# Reshaping an antibody against an acidic loop and a histidine-rich sheet

This site on the DUF2188 domain-containing protein of Baekduia soli posed a mixed chemical problem. A run of acidic residues ending in an arginine lay beside strands bearing histidines and small hydrophobic side chains, so an antibody Fv had to accommodate opposite charges and a partly nonpolar surface together.

Target sequence: MAGAPGRRYRRTMTGHPSVLHVSPGHDGAWVVADDEDRDTQLSRHADASEALRVATERLRRHGGGEVLVHDRYHHVHPHRCAGRV

Starting Fv: VH: EVQLQESGPSLVKPSQTLSLTCSVTGDSITFLRWSWIRKFPGNKLEYMGYIRKDGRVRYHPSLKSRISITRDTSKNQYYLQLNSVTTEDTATYYCARQIWDYWGQGTSVTVSS VL: DIVLTQSPATLSVTPGDSVSLSCRASQSVKSYFHWYQQKSHESPRLLIKYATILESGIPSRFSGSGSGTDFTLSINSVETEDFGMYFCQQTYTRHYTFGGGTKLEIK

A model of the two together, with the target as the first chain:
């Protein structure tokens, strides 16, 4: 029976945006980092397109959000992502 | 929708500790970072610090060891504690989310004898 | 700390004018740079994030440009609800700082 004591609410995970950054690293690689800890690399990739794909998939699994892609001139291009149902 | 609301005393005596609460609805404080900002008379804004989604904190160096930011995730609240206040700490205090897309309405705090 | 210097301190205009507000950083912040508006008796409102990205719900007459050290907020055809304070902010370093503000007032 599913009536276990100490029931934990499963909130519809909120409309909270998660924010990831995709930016060029020192060695020509592209780095995915969480906005909360931009010094910690979540992953590294050979090109920006792959980094964006991986960042987007991470957001889809975690309720959606936004990927901010920094180009080599430091301009920022936003990519919004809806969460996976 | 996301809403933030500051609460706490409006008057604090010098040398006491200022304690404020930010109550958050419409979002979980376990996601993103949650900040305290204050605005002095004369319209100067100061970023005081934030608590990260993992619970670690970052404080502005000018507030050094007298600031503390904590949270209670079961109440979806986070807190500001500012020790040893002086009249220079008189300001409107705001809580805000992340890059500050949602702000509380602000609470005015006067430090006076 | 990174010092942000806003100019001018006060800008007096007539509704319908187009204006630009400047913010200069003491060292490069790349595009970790944001603009806020604060009207009397209101909380600050985010206008532009990361130098050029218009926040949802902000009128398209607002735009931002620049990267590195020199940043500009532009308002095309100022409306009466636009009068108030404008602040820049950097989040490039861990010690976030604000500029001193520009007051936009009616001439």
């Amino acid at each position: 029976m599913a009536g276990a004591p100490g029931r934990r609410y499963r909130r519809t995970m909120t409309g909270h945006p998660s924010v990831l950054h995709v930016s060029p690293g020192h060695d020509g690689a592209w780095v995915v980092a969480d906005d909360e800890d931009r010094d910690t690399q979540l992953s590294r990739h050979a090109d920006a397109s792959e980094a964006l794909r991986v960042a987007t998939e991470r957001l889809r699994r975690h309720g959606g959000g936004e990927v901010l892609v920094h180009d080599r001139y430091h301009h920022v291009h936003p990519h919004r992502c809806a969460g996976r149902v | 929708e996301v809403q933030l609301q500051e609460s706490g005393p409006s008057l604090v005596k010098p040398s006491q500790t200022l304690s404020l609460t930010c109550s958050v609805t419409g979002d979980s404080i376990t996601f993103l970072r949650w900040s305290w900002i204050r605005k002095f008379p004369g319209n100067k804004l100061e970023y005081m610090g934030y608590i990260r989604k993992d619970g670690r904190v970052r404080y502005h160096p000018s507030l050094k060891s007298r600031i503390s930011i904590t949270r209670d995730t079961s109440k979806n609240q986070y807190y500001l504690q500012l020790n040893s206040v002086t009249t220079e700490d008189t300001a409107t205090y705001y809580c805000a989310r992340q890059i500050w897309d949602y702000w509380g309405q602000g609470t005015s705090v006067t430090v006076s004898s | 700390d990174i010092v942000l210097t806003q100019s001018p301190a006060t800008l007096s205009v007539t509704p319908g004018d187009s204006v630009s507000l400047s913010c200069r950083a003491s060292q490069s912040v790349k595009s970790y740079f944001h603009w806020y508006q604060q009207k009397s008796h209101e909380s600050p409102r985010l206008l532009i994030k990361y130098a050029t990205i218009l926040e949802s719900g902000i009128p398209s007459r607002f735009s931002g440009s620049g990267s590195g050290t020199d940043f500009t907020l532009s308002i095309n055809s100022v409306e009466t609800e636009d009068f108030g304070m404008y602040f820049c902010q950097q989040t490039y370093t861990r010690h976030y700082t604000f500029g001193g503000g520009t007051k936009l007032e009616i001439k």

All structures and outcomes described here were computed, and none was measured. Numbering runs sequentially along each chain, without an antibody scheme. Binder residues carry VH or VL, and unmarked residues belong to the target. Each variant was built from the best design so far, called the baseline, and compared with it.

## VH R97I and Q98I, VL Y50E and I53V

These swaps were predicted to diminish binding sharply. VH Gln98 and VL Tyr50 had hydrogen-bonded to Asp35, and the tyrosine had also rested against His21, Leu68 and Val76. VL Ile53 had covered Val76 and Pro78, while VH Arg97 had no stable partner. The variant could not be placed reliably, but replacing a ring with a carboxylate near Asp35 plausibly cost packing and added repulsion.

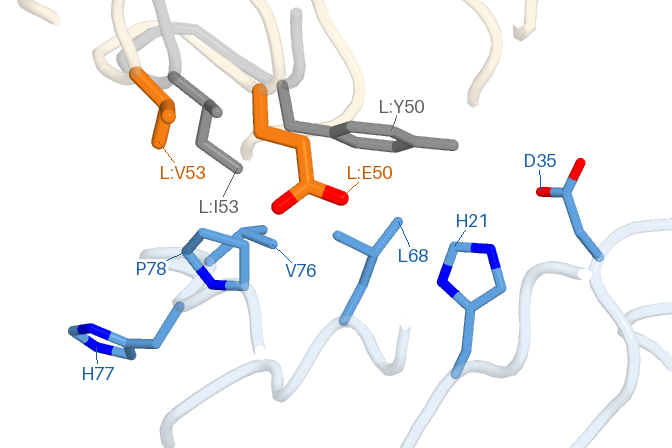
VL Y50E and I53V overlaid on the baseline pose near Asp35, Leu68 and Val76, with old side chains gray, new ones orange and target residues blue. Only one of the repeated predictions is pictured each time, with dashes for its possible hydrogen bonds; only those that persist from model to model count as bonds in the text.

## VH D27G and R52A, VL S31P

This variant was a far poorer predicted binder. In CDR-H2, alanine removed the salt bridge from VH Arg52 to Asp37. In CDR-L1, proline removed the hydrogen bond from VL Ser31 to the His74 backbone. VH position 27 made no lasting contact either way. The Fv adopted a different pose, perhaps because both chains had lost a polar attachment.

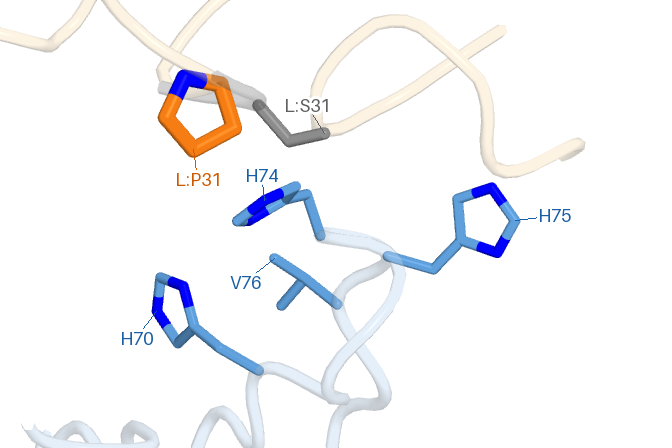
VL S31P beside His70, His74 and Val76.

## VH K53R and V57I, VL T91D and Y92A

Together these swaps were predicted to boost binding, and they entered the baseline. VH Arg53 kept the lysine's salt bridge to Asp34 and backbone hydrogen bond to Glu36. It added a salt bridge to Glu36, a hydrogen bond to the Gly15 backbone and packing along Gly15, His16 and Pro17, as suits a broad, flat guanidinium group.

In CDR-L3, VL Asp91 retained a backbone hydrogen bond to Arg38 and also paired with its charge, whereas VL Ala92 lost the tyrosine's backbone bond to that residue. VH Ile57 stayed out of contact. Better charge matching on both chains was a likely cause, though no swap was tested alone.

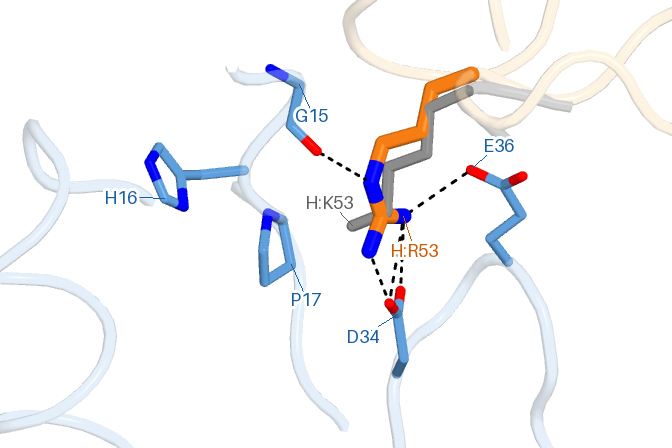
VH K53R among Gly15, His16, Pro17, Asp34 and Glu36.

## VH D54G, VL S31I and Y32F

The result was expected to be a much weaker binder. Glycine removed a negative charge near Glu36, which might have been useful. However, the VL swaps stripped the hydroxyls from VL Ser31, which had bonded to the His74 backbone, and VL Tyr32, which had lain against Arg38 and His70. With no dependable pose, the cause remained uncertain.

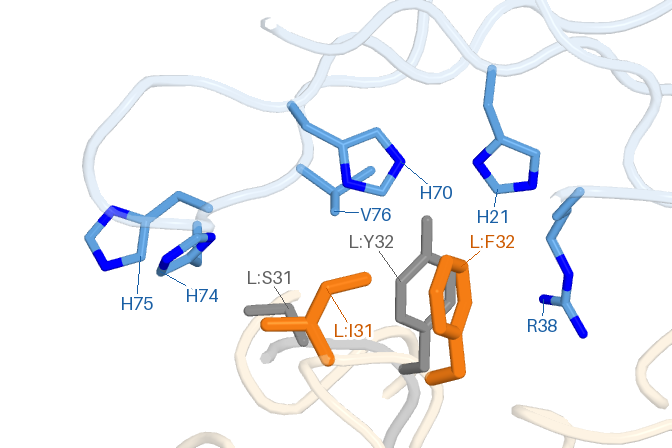
VL Y32F and S31I near Arg38, His70 and His74.

## VH S28N and T30R, VL S31Y

This combination was expected to hurt badly. VL Tyr31 kept the bond to the His74 backbone and added packing against His74 and Val76, while neither new VH residue held a contact. Yet the Fv shifted, separating VH Gln98 from Asp35, VL Lys30 from His74 and VL Arg94 from Asp37. Making room for the ring may have cost more than it returned.

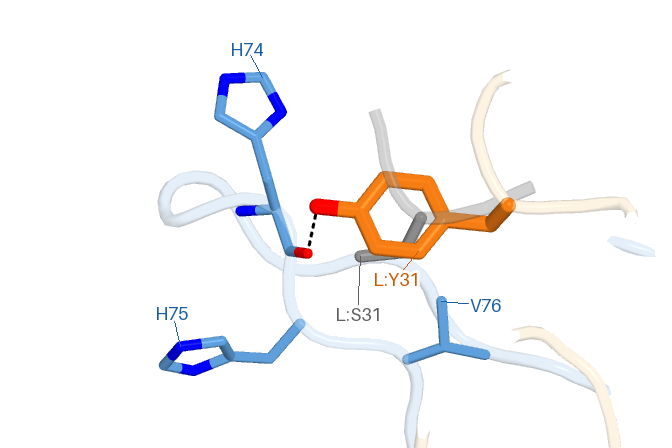
VL S31Y alongside His74, His75 and Val76.

## VH R53Y and R56H, VL Y32N and Y50L

A far poorer predicted binder came from these swaps. They removed the charge that VH Arg53 had offered Asp34 and Glu36, the ring of VL Tyr32 against Arg38 and His70, and the ring of VL Tyr50 against the sheet. VH Arg56 had no regular partner. No trustworthy pose emerged, so lost charge pairing and packing could only be inferred.

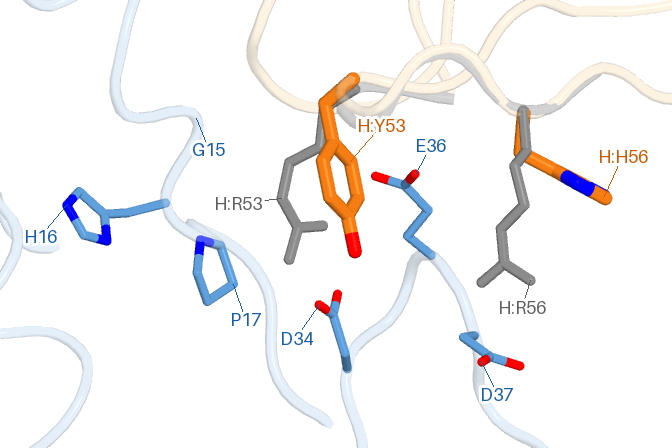
VH R53Y and R56H overlaid on the baseline pose near Asp34, Glu36 and Asp37.

## VH F31S and Q98S, VL I53V

Predicted binding was essentially unchanged by these smaller side chains, and the baseline stood. VH Ser31 gave up the phenylalanine's packing against Arg11 and Gly15, and VH Ser98 lost the hydrogen bond to Asp35. VL Val53 still reached Pro78 but no longer Val76. The VL Arg94 bridge to Asp37 also disappeared, suggesting that these contacts were dispensable here.

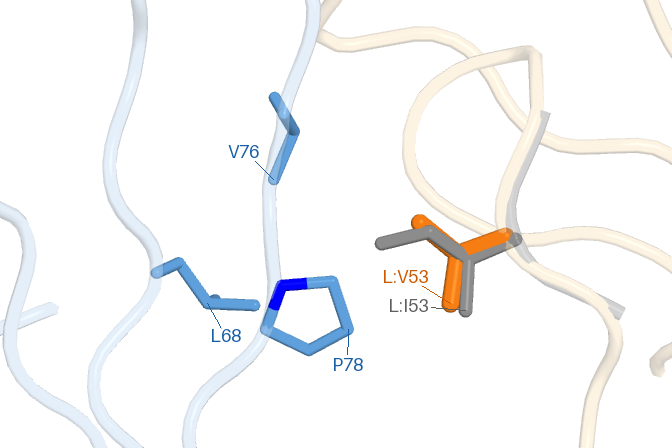
VL I53V near Leu68, Val76 and Pro78.

## VH L32W, VL K30R and S31K

These larger residues were predicted to diminish binding greatly. VH Trp32 settled against Ser18 and Val19, which leucine had only grazed, and VL Lys31 kept the His74 bond while adding packing. But VL Arg30 gave up the lysine's contact with His74 and sat near the like-charged Arg38. VL Arg94 lost its bridges to Asp37 and Asp39, and VH Gln98 its bond to Asp35. Poorer electrostatics may have outweighed the added packing.

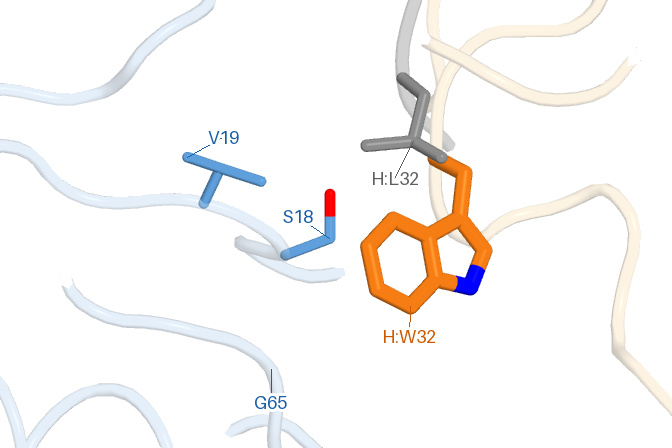
VH L32W next to Ser18, Val19 and Gly65.

## VH L32K and W100P, VL V29I

This variant was expected to be a stronger binder and became the baseline. VH Lys32, like the leucine before it, only brushed Ser18 and Glu36, and the other two positions had no lasting contact before or after. Glu36 changed salt-bridge partners, from VH Arg52 and VH Arg53 to VH Arg33, and was no longer close to VH Asp54. Direct contacts did not explain the gain; extra positive charge or altered loop shape might have contributed.

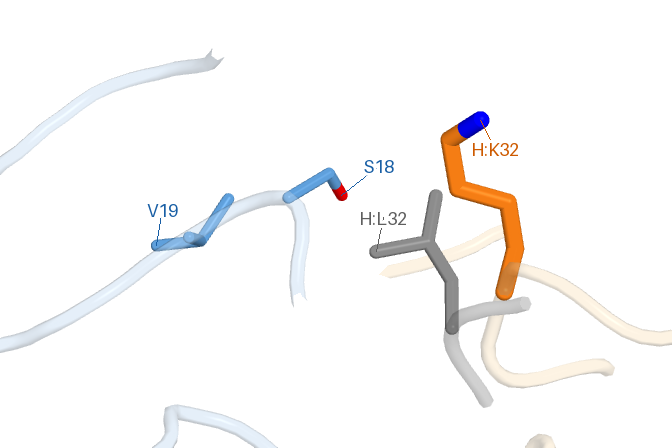
VH L32K beside Ser18 and Val19.

## VH F31Y and K32R, VL I53F

These swaps were expected to hurt. In CDR-H1, glancing contacts became firmer, with VH Tyr31 against Gly15 and VH Arg32 hydrogen-bonded to Ser18. In CDR-L2, however, VL Phe53 kept Pro78 but lost Val76, and neighbouring VL Tyr50 left His21. The bulkier ring may have disturbed the fit against the sheet.

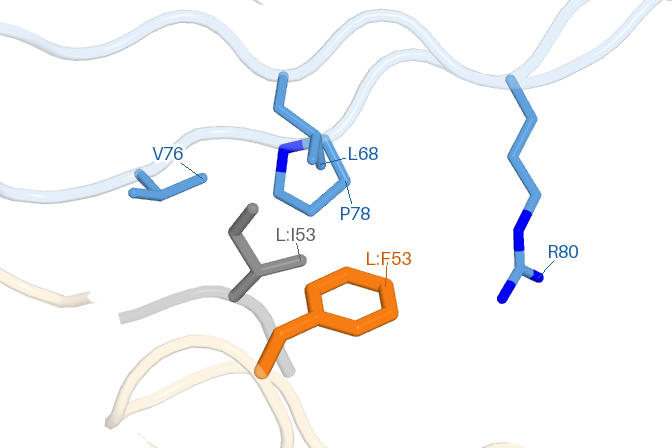
VL I53F with Leu68, Val76, Pro78 and Arg80.

## VH R52W and R53Y, VL S31Y

Three new aromatic residues made a much poorer predicted binder. Both VH arginines had lain against Glu36, VH Arg53 had bridged to Asp34, and VL Ser31 had bonded to His74. The complex could not be modelled with confidence, but neutral rings were probably poor substitutes for flexible cations beside the acidic loop.

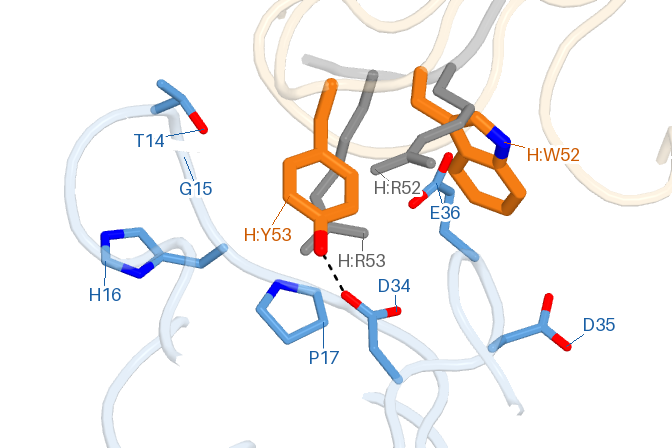
VH R53Y and R52W near Pro17, Asp34 and Glu36.

## VH R56K, VL S31A, F33L and Y96F

This set was expected neither to help nor to hurt, and was not carried forward. VL Ala31 lost the hydrogen bond to His74 and only skimmed the surface, while the other swapped positions stayed out of contact. VH Gln98 regained Asp35, and the Glu36 bridge passed from VH Arg33 to VH Arg53. Small size at VL position 31 thus seemed to matter more than the hydrogen bond.

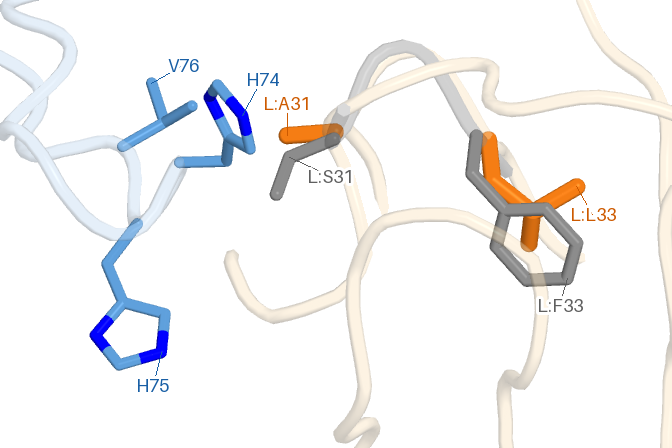
VL S31A and F33L shown with His74, His75 and Val76.

## VH F31I and R53L, VL Y32H

Binding was predicted to diminish steeply with these swaps. VH Leu53 lay against Gly15 and Glu36 but could not reproduce the arginine's bridge to Asp34. VL His32 gained a hydrogen bond to Arg38 but lost the tyrosine's contact with His70, and VL Asp91 lost its bridge to Arg38. VH position 31 remained marginal. Broken charge pairs on both chains offered the likeliest explanation.

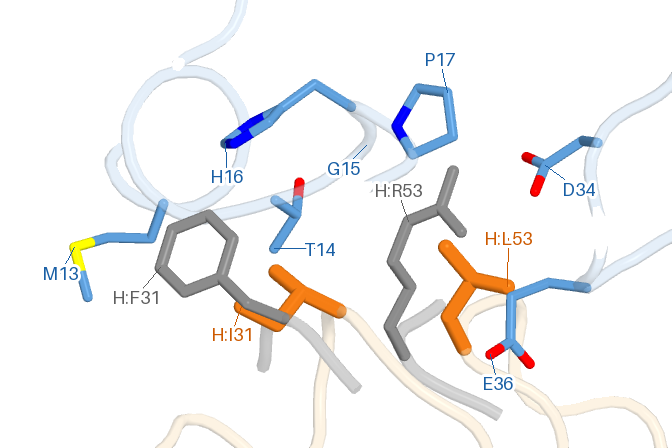
VH R53L and F31I near Gly15, Asp34 and Glu36.

## VH K32N, R33H and R53T, VL S31I

This variant was expected to be a far weaker binder. VH His33 lost the arginine's bridges to Asp35 and Glu36, and VH Thr53 hydrogen-bonded to Glu36 but let go of Asp34. VH Asn32 bonded to Ser18, VL Ile31 traded the His74 bond for packing against His70 and Val76, and the pose moved. Neutral hydrogen bonds apparently did not compensate for the lost charges, though the bulkier VL residue may also have mattered.

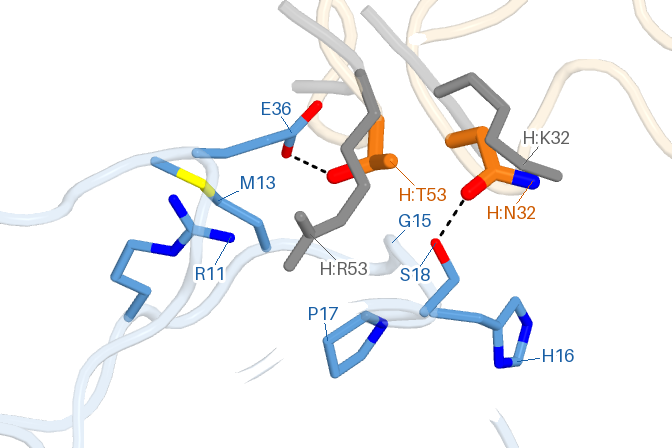
VH R53T and K32N around Gly15, Ser18 and Glu36.

## VH F31W, VL Y50F and I53S

These swaps gave a poorer predicted binder. VL Phe50 preserved the tyrosine's packing, and VH Trp31 gained contact with Gly15 and a backbone hydrogen bond to Ser18. VL Ser53 kept Pro78 but replaced nonpolar contact with Val76 by a bond to its backbone, while VH Arg33 came close to Arg38. Either that repulsion or the reduced hydrophobic cover could have been responsible.

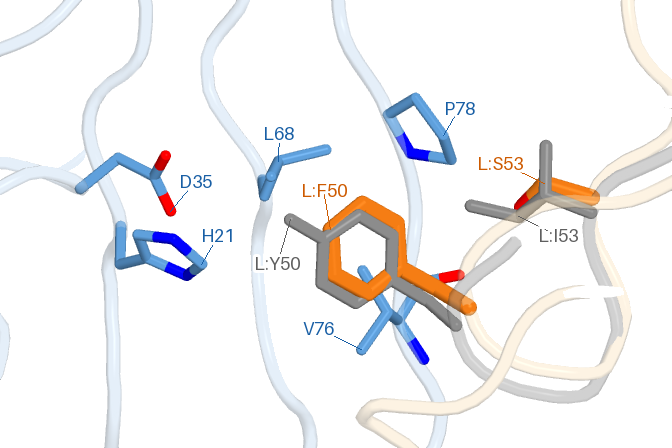
VL Y50F and I53S facing His21, Leu68, Val76 and Pro78.

## The resulting design and what the predictions favored

The best predicted binder combined VH L32K, K53R, V57I and W100P with VL V29I, T91D and Y92A, and its interface was modelled with confidence.

Final Fv: VH: EVQLQESGPSLVKPSQTLSLTCSVTGDSITFKRWSWIRKFPGNKLEYMGYIRRDGRIRYHPSLKSRISITRDTSKNQYYLQLNSVTTEDTATYYCARQIPDYWGQGTSVTVSS VL: DIVLTQSPATLSVTPGDSVSLSCRASQSIKSYFHWYQQKSHESPRLLIKYATILESGIPSRFSGSGSGTDFTLSINSVETEDFGMYFCQQDATRHYTFGGGTKLEIK

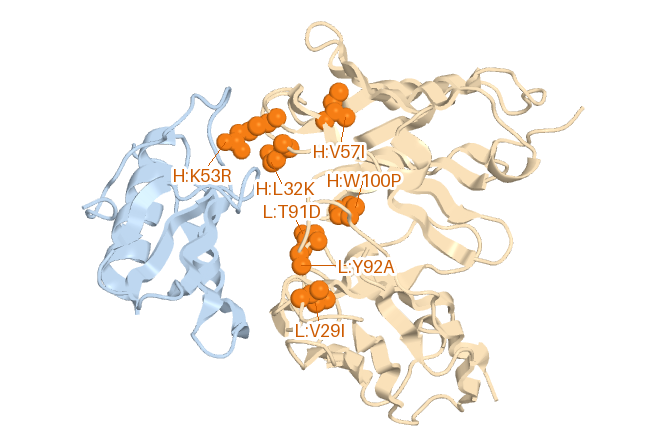
The final complex, with the target pale blue, the binder pale orange and side chains changed from the start as orange spheres.

Because swaps always came in groups, preferences at single positions remained inferences. The predictions favored complementary charges: VH Arg33 at Asp35 and Glu36, VH Arg53 at Asp34, VH Arg52 alongside Glu36, and VL Asp91 at Arg38. Framework VL Lys49 paired with Glu66 but was never varied.

Over the sheet, they favored tyrosine at VL 32 against Arg38 and His70, tyrosine at VL 50 against His21, Leu68 and Val76, and an aliphatic residue at VL 53 against Pro78, with valine tolerated in place of isoleucine. VL 31, beside His74, fared best as serine or alanine, and every variant with proline or a larger residue there was a far poorer predicted binder. The predictions also argued against neutralizing the VH arginines at the acidic loop, bringing positive charge near Arg38, and adding bulk that gained local packing at the expense of salt bridges elsewhere.